Q: The target is the uncharacterized protein MJ0746 from Methanocaldococcus jannaschii: MELDLINEHKIGVTKGTELEKEVQANFEGECKEVGLYLAMARQAQREGLPEVAEVLIRIAMEEAQHAAHFAEMNGLISENLKENIEMMLKGECMANKEKKAAATKAKELGIDPAHDFFDESSRDEARHAKMLKGILDRYFK

The starting binder is an antibody Fv, numbered sequentially along each chain: VH: QVQLVQSGAEVKKPGASVKVSCKAFGYNIYRSFIHWVRQAPGQGLEWVGWIIAIFDKERYAQKFQGRVTMTRDTSISTAYMELSRLRSDDTAVYYCARDSVDEFWVFDSWGQGTMVTVSS VL: DIQMTQSPSSVSASVGDRVTIACQASQYIDDELNWYQQRPGKAPQLLIYKASTLESGVPSRFSGSGSGTDFTLTINSLQPEDFATYYCQQGDDELLTFGGGTKLEIK

Predicted complex (target, then binder):
């Protein structure tokens, strides 16, 4: 039996409208704020304020949910999940190499903490790429 | 159906700049690599660079580094390539091309080309 | 940068002939090699990607083979519309490069 539904969710409802630029600005701003609030939470933890850190993490997650909705409103992801995963796989592969290059540069500059984190996150991007590839291989032809 | 439509021919003096546009139809350029490839008269294809909006990134062939800037305006589905300090050997047809969604670095759709002539 | 060497630079052949075009990469690129056809006055068009996979709509008389550094494009039973220049392009690195091209002339 086929479903007969109304008010189905739609991607791209603001794409091509006068709201498109405002939605894009909110998407970008909220994405930036996720990282900033999480950085503040790390600071709060180091200062012995774990309850403050928990509030900051909650705010960050709300900003992330807003960003996801704005991304859908402007059609920044497609309705085809396979295509979205393939695009992000390309992104992870690029980030893997770029972060390795940055780690090499940090070593040349003698900035050991930067080298260590760029190198570590480069390995994380490789793992993310393998995870996305695994999804494609298992669930998508 | 995917289609890339480029701006018209340009005639420039040495030392000037040119900005070529590429408007995409039938897909969202936000998630697509757009490449620029040029071809001097009677010569082969030469890759200039690419731009991608979703990652806010661009890369240029070493030969063009410092003289080329690629931009895009996703609200009108248009990519741009600007080449500065033009020389007579920059005379070429400039193509835009779409990268495949499914494969890395495969050009599955091409614009019609834009002739840029650089002469004294 | 990965250098791509195409040979021959031109070839003359008759309708019905078999033509082979070679492409060599300066380093190992696995199967990351694409072929394009460019008819006079037209934009290039994708023929083959990943060394051997035909693009949708490309006649079966076209085939590609090779891996690593040596690749070939073969046209079986050449047709009049196959008069064009053919380019290989490596897709192993984000800094892309093309071969010098092979002009196919029909006798």
């Amino acid at each position: 039996m086929e479903l007969d539904l109304i008010n189905e969710h739609k991607i791209g409802v603001t794409k091509g409208t006068e709201l498109e630029k405002e939605v894009q600005a909110n998407f970008e701003g909220e994405c930036k704020e996720v990282g900033l609030y999480l950085a503040m939470a790390r600071q709060a933890q180091r200062e012995g304020l774990p309850e403050v850190a928990e509030v900051l993490i909650r705010i960050a997650m709300e900003e992330a949910q807003h960003a996801a909705h704005f991304a859908e409103m402007n059609g920044l992801i497609s309705e085809n999940l396979k295509e979205n995963i393939e695009m992000m796989l390309k992104g992870e592969c690029m980030a893997n190499k770029e972060k390795k290059a940055a780690a090499t540069k940090a070593k040349e500059l003698g900035i050991d903490p930067a080298h260590d984190f760029f190198d570590e996150s480069s390995r994380d991007e490789a793992r993310h790429a393998k995870m996305l590839k695994g999804i494609l291989d298992r669930y998508f032809k | 159906q995917v289609q890339l439509v480029q701006s018209g021919a340009e005639v420039k003096k040495p030392g000037a700049s040119v900005k070529v546009s590429c408007k995409a139809f039938g897909y969202n350029i936000y998630r697509s690599f757009i490449h620029w490839v040029r071809q001097a008269p009677g010569q082969g294809l030469e890759w200039v660079g690419w731009i991608i909006a979703i990652f806010d990134k661009e890369r240029y062939a070493q030969k063009f580094q410092g003289r080329v800037t690629m931009t895009r305006d996703t609200s009108i589905s248009t990519a741009y390539m600007e080449l500065s300090r033009l020389r007579s050997d920059d005379t070429a047809v400039y193509y835009c091309a779409r990268d495949s969604v499914d494969e890395f670095w495969v050009f599955d759709s091409w614009g019609q080309g834009t002739m840029v002539t650089v002469s004294s | 940068d990965i250098q791509m060497t195409q040979s021959p630079s031109s070839v003359s052949a008759s309708v019905g002939d078999r033509v082979t075009i070679a492409c060599q990469a300066s380093q190992y690129i696995d199967d990351e090699l694409n072929w394009y056809q460019q008819r006079p006055g037209k934009a290039p068009q994708l023929l083959i990607y990943k060394a051997s996979t035909l693009e949708s709509g490309v006649p079966s008389r076209f085939s590609g083979s090779g891996s690593g550094t040596d690749f070939t494009l073969t046209i079986n039973s050449l047709q009049p519309e196959d008069f064009a220049t053919y380019y290989c392009q490596q897709g192993d690195d984000e800094l892309l490069t093309f071969g010098g091209g092979t002009k196919l002339e029909i006798k």

How does it sit?

A: The heavy chain lies against a target helix. Heavy Phe33, Trp50, Ile54 and Phe55 cover the patch around target Met87 and Met94. Heavy Asp99 forms a salt bridge with target Lys90, as heavy Lys57 and Arg59 do with target Glu98, while heavy Arg31 holds a neighboring target loop. All structures and binding outcomes here are computed estimates, not measurements. Each step is compared with the reference, the best design so far.

Q: What comes of changing heavy arginine 31 to isoleucine, isoleucine 52 to valine and valine 101 to threonine?

A: A predicted loss. Arg31 hydrogen-bonds to the backbone of target Gly75 and Leu76, whereas isoleucine cannot and lies against target Glu83 and Met87. Position 52 only grazes Met87 either way. Thr101 adds a hydrogen bond to target Glu86, apparently too little to compensate.

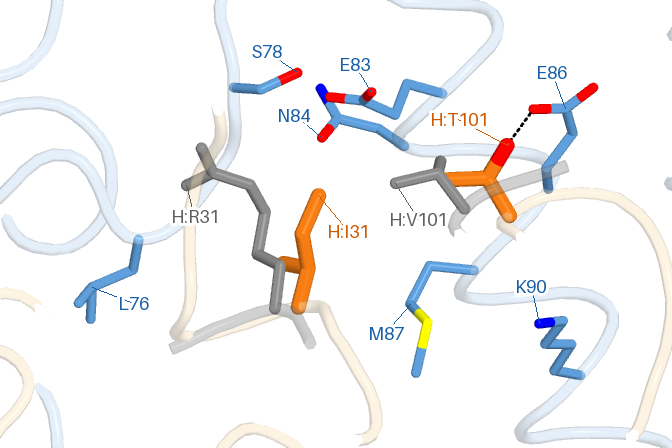
Heavy arginine 31 to isoleucine and valine 101 to threonine, old side chains gray and new orange, with target Leu76, Glu83, Glu86 and Met87 in blue. Here and below, any dashes link polar atoms that lie close in one sampled model; the discussion ignores those that don't recur across predictions.

Q: And heavy arginine 31 to isoleucine with phenylalanine 33 to isoleucine?

A: Predicted binding is weaker. Position 31 again leaves the loop. The Phe33 ring spans target Met87, Lys90 and Met94, but the smaller isoleucine reaches only Met87, so either replacement could contribute.

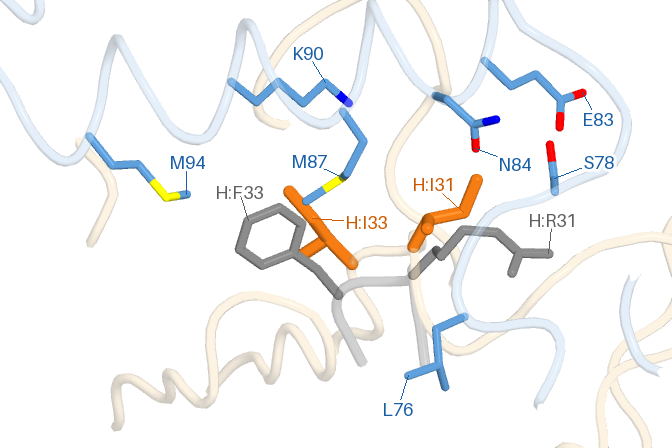
Heavy arginine 31 and phenylalanine 33, each to isoleucine, with target Leu76, Met87, Lys90 and Met94.

Q: What about heavy arginine 59 to lysine and valine 101 to tyrosine?

A: The prediction is about level, and the reference stays. Lys59 gives up the salt bridge to target Glu98, while Tyr101 extends from target Glu83 to Glu86. These effects may cancel, or both may be small.

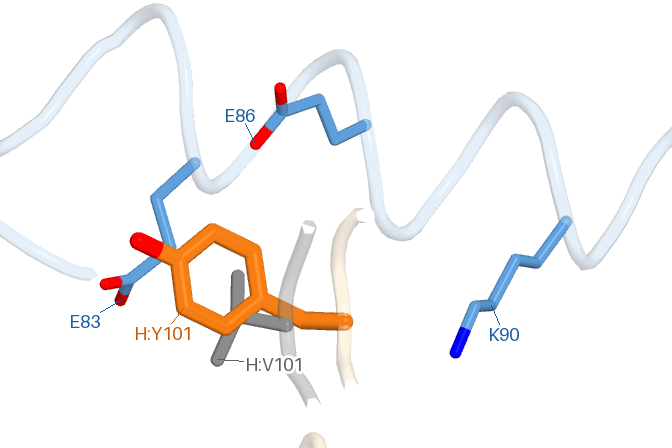
Heavy valine 101 to tyrosine, with target Glu83, Glu86 and Lys90.

Q: Heavy arginine 31 to leucine, with light aspartate 93 to serine?

A: That comes out behind in the prediction. Leucine still rests on target Ile77 and Ser78 but cannot make arginine's hydrogen bonds. Light position 93 has no lasting contact in either form, which points to those missing bonds as the likely cost.

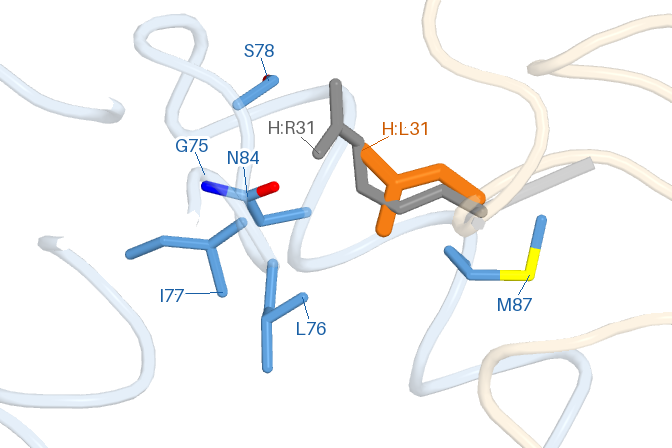
Heavy arginine 31 to leucine, with target Gly75, Leu76, Ile77 and Ser78.

Q: How about just heavy arginine 31 to isoleucine and isoleucine 52 to valine?

A: It is far inferior by the score. Ile31 trades the loop for target Glu83 and Met87, heavy Asn28 loses its bond to target Gly75, and Val52 still only brushes Met87. The first step differs only in having Thr101, so threonine seems to soften the loss there.

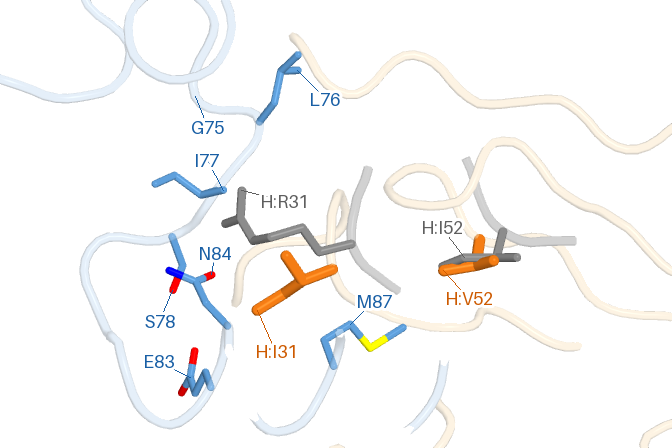
Heavy arginine 31 to isoleucine and isoleucine 52 to valine, with target Gly75, Leu76, Glu83 and Met87.

Q: What happens with heavy tyrosine 30 to valine, lysine 57 to tryptophan and aspartate 102 to histidine?

A: A large predicted loss. In the reference, Tyr30 touches target Leu76, Lys57 pairs with target Glu98, and Asp102 sits near target Glu86. The variant cannot be placed reliably, so its contacts offer no explanation.

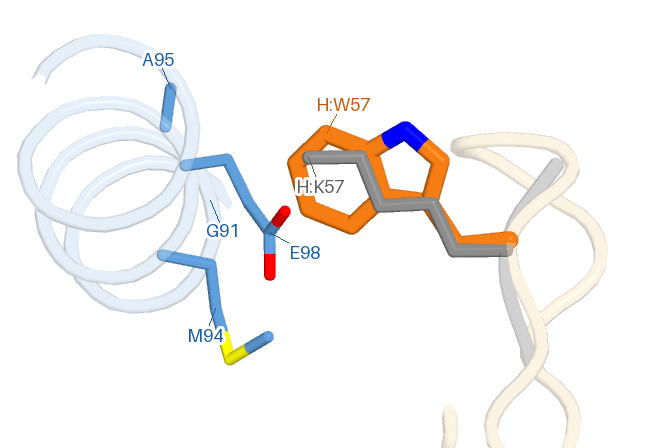
Heavy lysine 57 to tryptophan, with target Gly91, Met94, Ala95 and Glu98.

Q: And heavy isoleucine 52 to tryptophan, phenylalanine 55 to leucine and glutamate 103 to glutamine?

A: Predicted binding is much weaker, and the pose is again uncertain. The reference has Phe55 over target Met87, Met88 and Gly91, and the Glu103 backbone bonded to target Lys90. Removing that ring or crowding position 52 might spoil the fit.

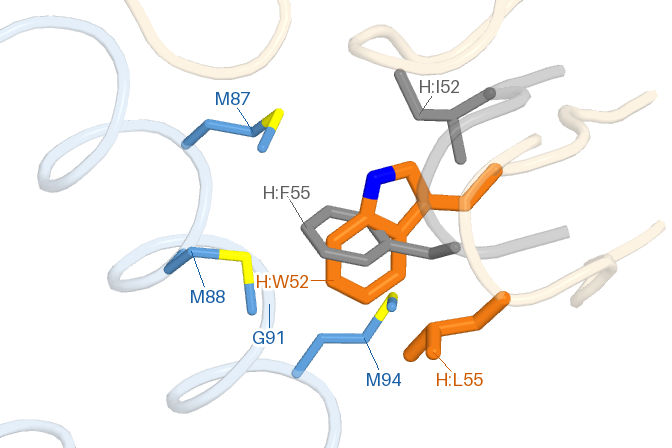
Heavy phenylalanine 55 to leucine and isoleucine 52 to tryptophan, with target Met87, Met88, Gly91 and Met94.

Q: Heavy arginine 31 to leucine together with valine 101 to lysine?

A: The pair falls far behind in the prediction. It removes the arginine that bonds to the loop and the valine resting on target Glu83. Without a trustworthy pose, nothing shows whether lysine reaches the nearby target acids.

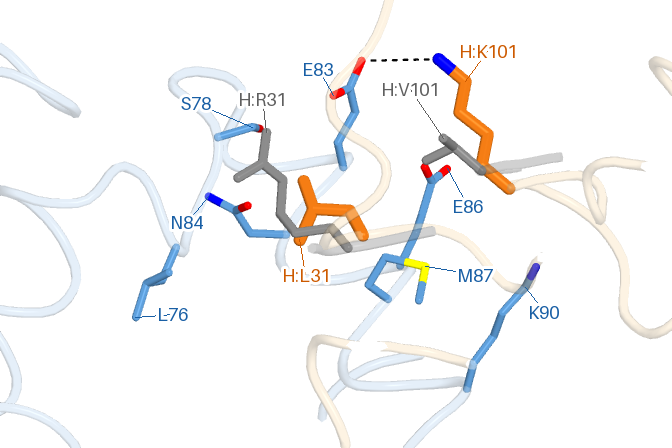
Heavy arginine 31 to leucine and valine 101 to lysine, with target Leu76, Glu83 and Glu86.

Q: What of heavy tyrosine 30 to phenylalanine and aspartate 99 to glutamine?

A: By the score, it is far inferior. Phe30 keeps target Leu76 and adds target Phe27, but neutral Gln99 loses the salt bridge to target Lys90, and the backbone bond from heavy Ser100 to that lysine goes too. The lost charge pairing is the likelier cause, though it is not isolated.

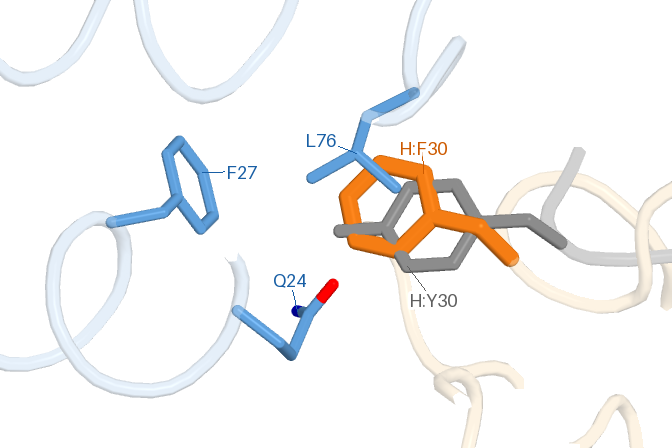
Heavy tyrosine 30 to phenylalanine, with target Gln24, Phe27 and Leu76.

Q: And heavy arginine 31 to isoleucine with phenylalanine 55 to asparagine?

A: The predicted loss is large. The loop-binding arginine is gone, and a small polar group replaces the ring that covers target Met87 and Met88. This plausibly weakens both footholds, but the new placement is too uncertain to interpret.

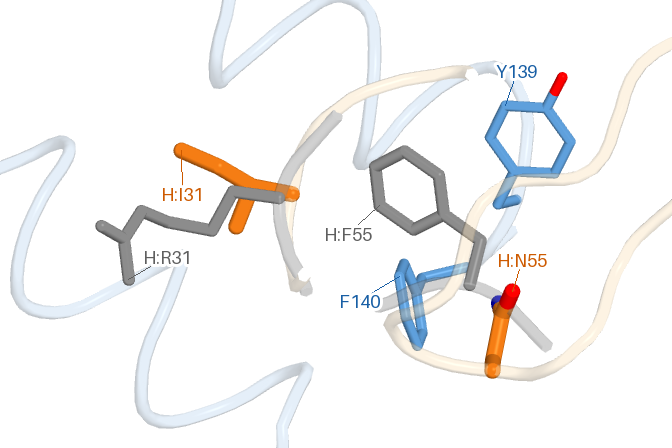
Heavy arginine 31 to isoleucine and phenylalanine 55 to asparagine, with the old binder laid onto the new pose beside target Tyr139 and Phe140.

Q: What about heavy aspartate 99 to glutamate and phenylalanine 104 to tryptophan?

A: Predicted binding is stronger, and both replacements enter the reference. Glu99 keeps the salt bridge to target Lys90 with a longer side chain. Where Phe104 touches only Lys90, the broader tryptophan also covers target Leu89 and Cys93. Heavy Trp105 joins in against Lys90, although the Ser100 bond is lost. Wider packing around an intact charge pair may explain the gain.

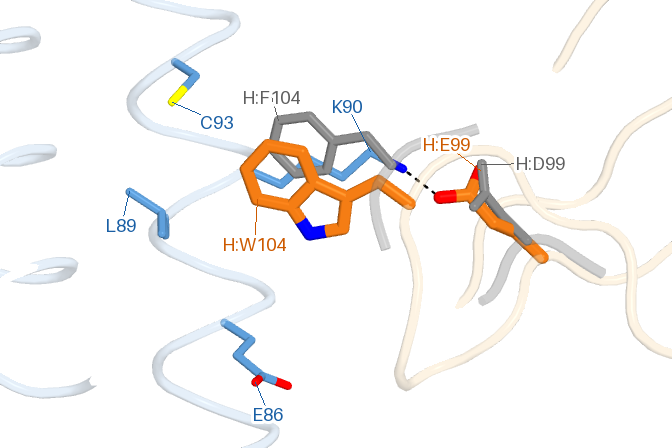
Heavy phenylalanine 104 to tryptophan and aspartate 99 to glutamate, with target Glu86, Leu89, Lys90 and Cys93.

Q: Heavy phenylalanine 33 to tyrosine and arginine 59 to asparagine?

A: This comes out behind the new reference in the prediction. Tyr33 keeps the same partners, but Asn59 loses the salt bridge to target Glu98, and heavy Trp104 slips off target Leu89. That bridge also disappears in the level step with Lys59, so the added hydroxyl on a largely nonpolar patch may share the cost.

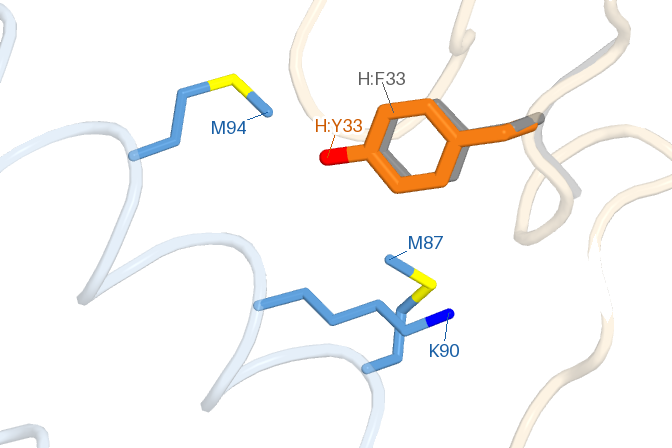
Heavy phenylalanine 33 to tyrosine, with target Met87, Lys90 and Met94.

Q: How do heavy isoleucine 54 to phenylalanine and aspartate 102 to serine fare?

A: They bring a predicted gain and are carried forward. Phe54 extends the contact from target Met87 to Met88, and rings suit methionine's flexible, polarizable side chain. Ser102 makes no lasting contact but removes a negative charge near target Glu83 and Glu86. Better packing, less repulsion or both could outweigh the loss of heavy Arg31's bond to target Leu76.

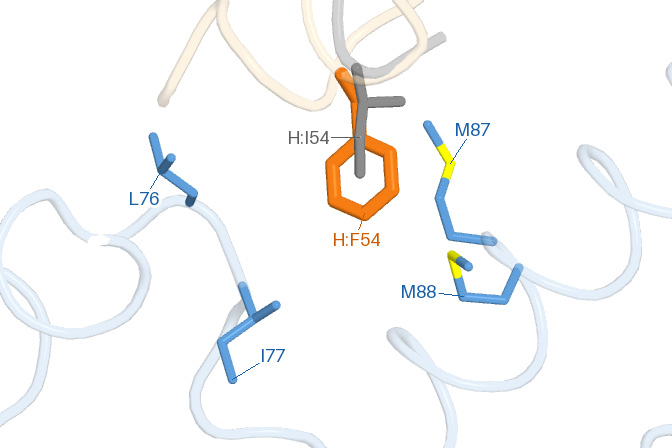
Heavy isoleucine 54 to phenylalanine, with target Leu76, Ile77, Met87 and Met88.

Q: And heavy asparagine 28 to glutamate with tryptophan 50 to serine?

A: Predicted binding is much weaker. Position 28 exchanges a hydrogen bond to the target Gly75 backbone for a salt bridge with target Lys15. Serine loses tryptophan's contact with target Met94, and heavy Phe33 and Phe55 lose some packing too, suggesting that Trp50 supports the aromatic cluster.

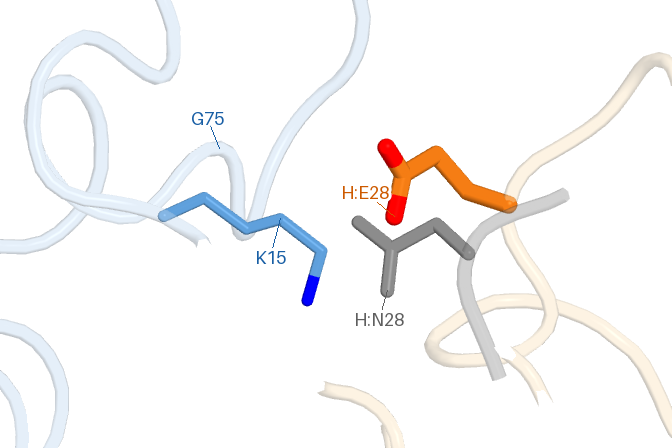
Heavy asparagine 28 to glutamate, with target Lys15 and Gly75.

Q: What about heavy isoleucine 34 to methionine, valine 101 to threonine and phenylalanine 107 to isoleucine?

A: It is slightly superior by the score and becomes the reference. None of these positions consistently touches the target just before or after this step, so the contacts do not explain the gain.

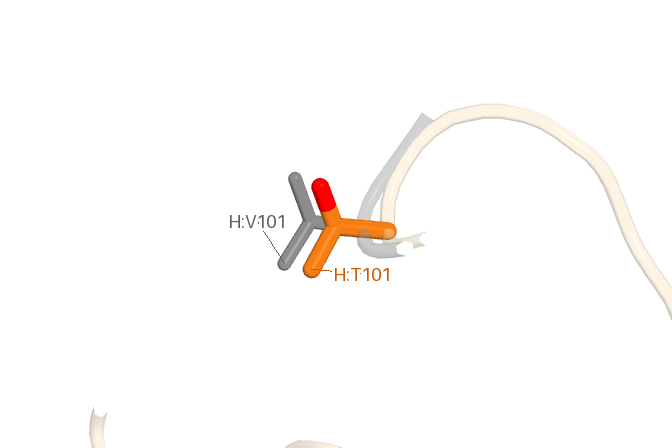
Heavy valine 101 to threonine, with no target residue close enough to draw.

Q: Which design is best overall?

A: That reference, which is far ahead of the start in the prediction and has a confidently modelled interface. It carries heavy Met34, Phe54, Glu99, Thr101, Ser102, Trp104 and Ile107: VH: QVQLVQSGAEVKKPGASVKVSCKAFGYNIYRSFMHWVRQAPGQGLEWVGWIIAFFDKERYAQKFQGRVTMTRDTSISTAYMELSRLRSDDTAVYYCARESTSEWWVIDSWGQGTMVTVSS VL: DIQMTQSPSSVSASVGDRVTIACQASQYIDDELNWYQQRPGKAPQLLIYKASTLESGVPSRFSGSGSGTDFTLTINSLQPEDFATYYCQQGDDELLTFGGGTKLEIK

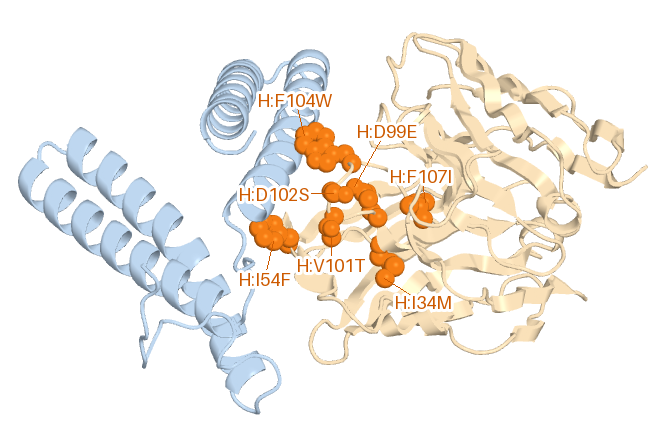
The final complex, target pale blue and binder pale orange, with side chains that differ from the start as orange spheres.

Q: What does this target want from a binder?

A: The predictions favor aromatic rings at heavy 33, 50, 54 and 55 over target Met87, Met88 and Met94. They favor an acid at heavy 99 for target Lys90, with tryptophans at heavy 104 and 105 packed alongside, and arginine at heavy 31 to bond with the target's loop backbone. Positive side chains at heavy 57 and 59 suit target Glu98, though the evidence at 59 is mixed, and a neutral heavy 102 suits the acidic patch at target Glu83 and Glu86.

They disfavor aliphatic replacements for heavy Arg31, shrinking the aromatic cluster and neutralizing heavy 99. Because the replacements come in groups, each preference for a single position remains an inference.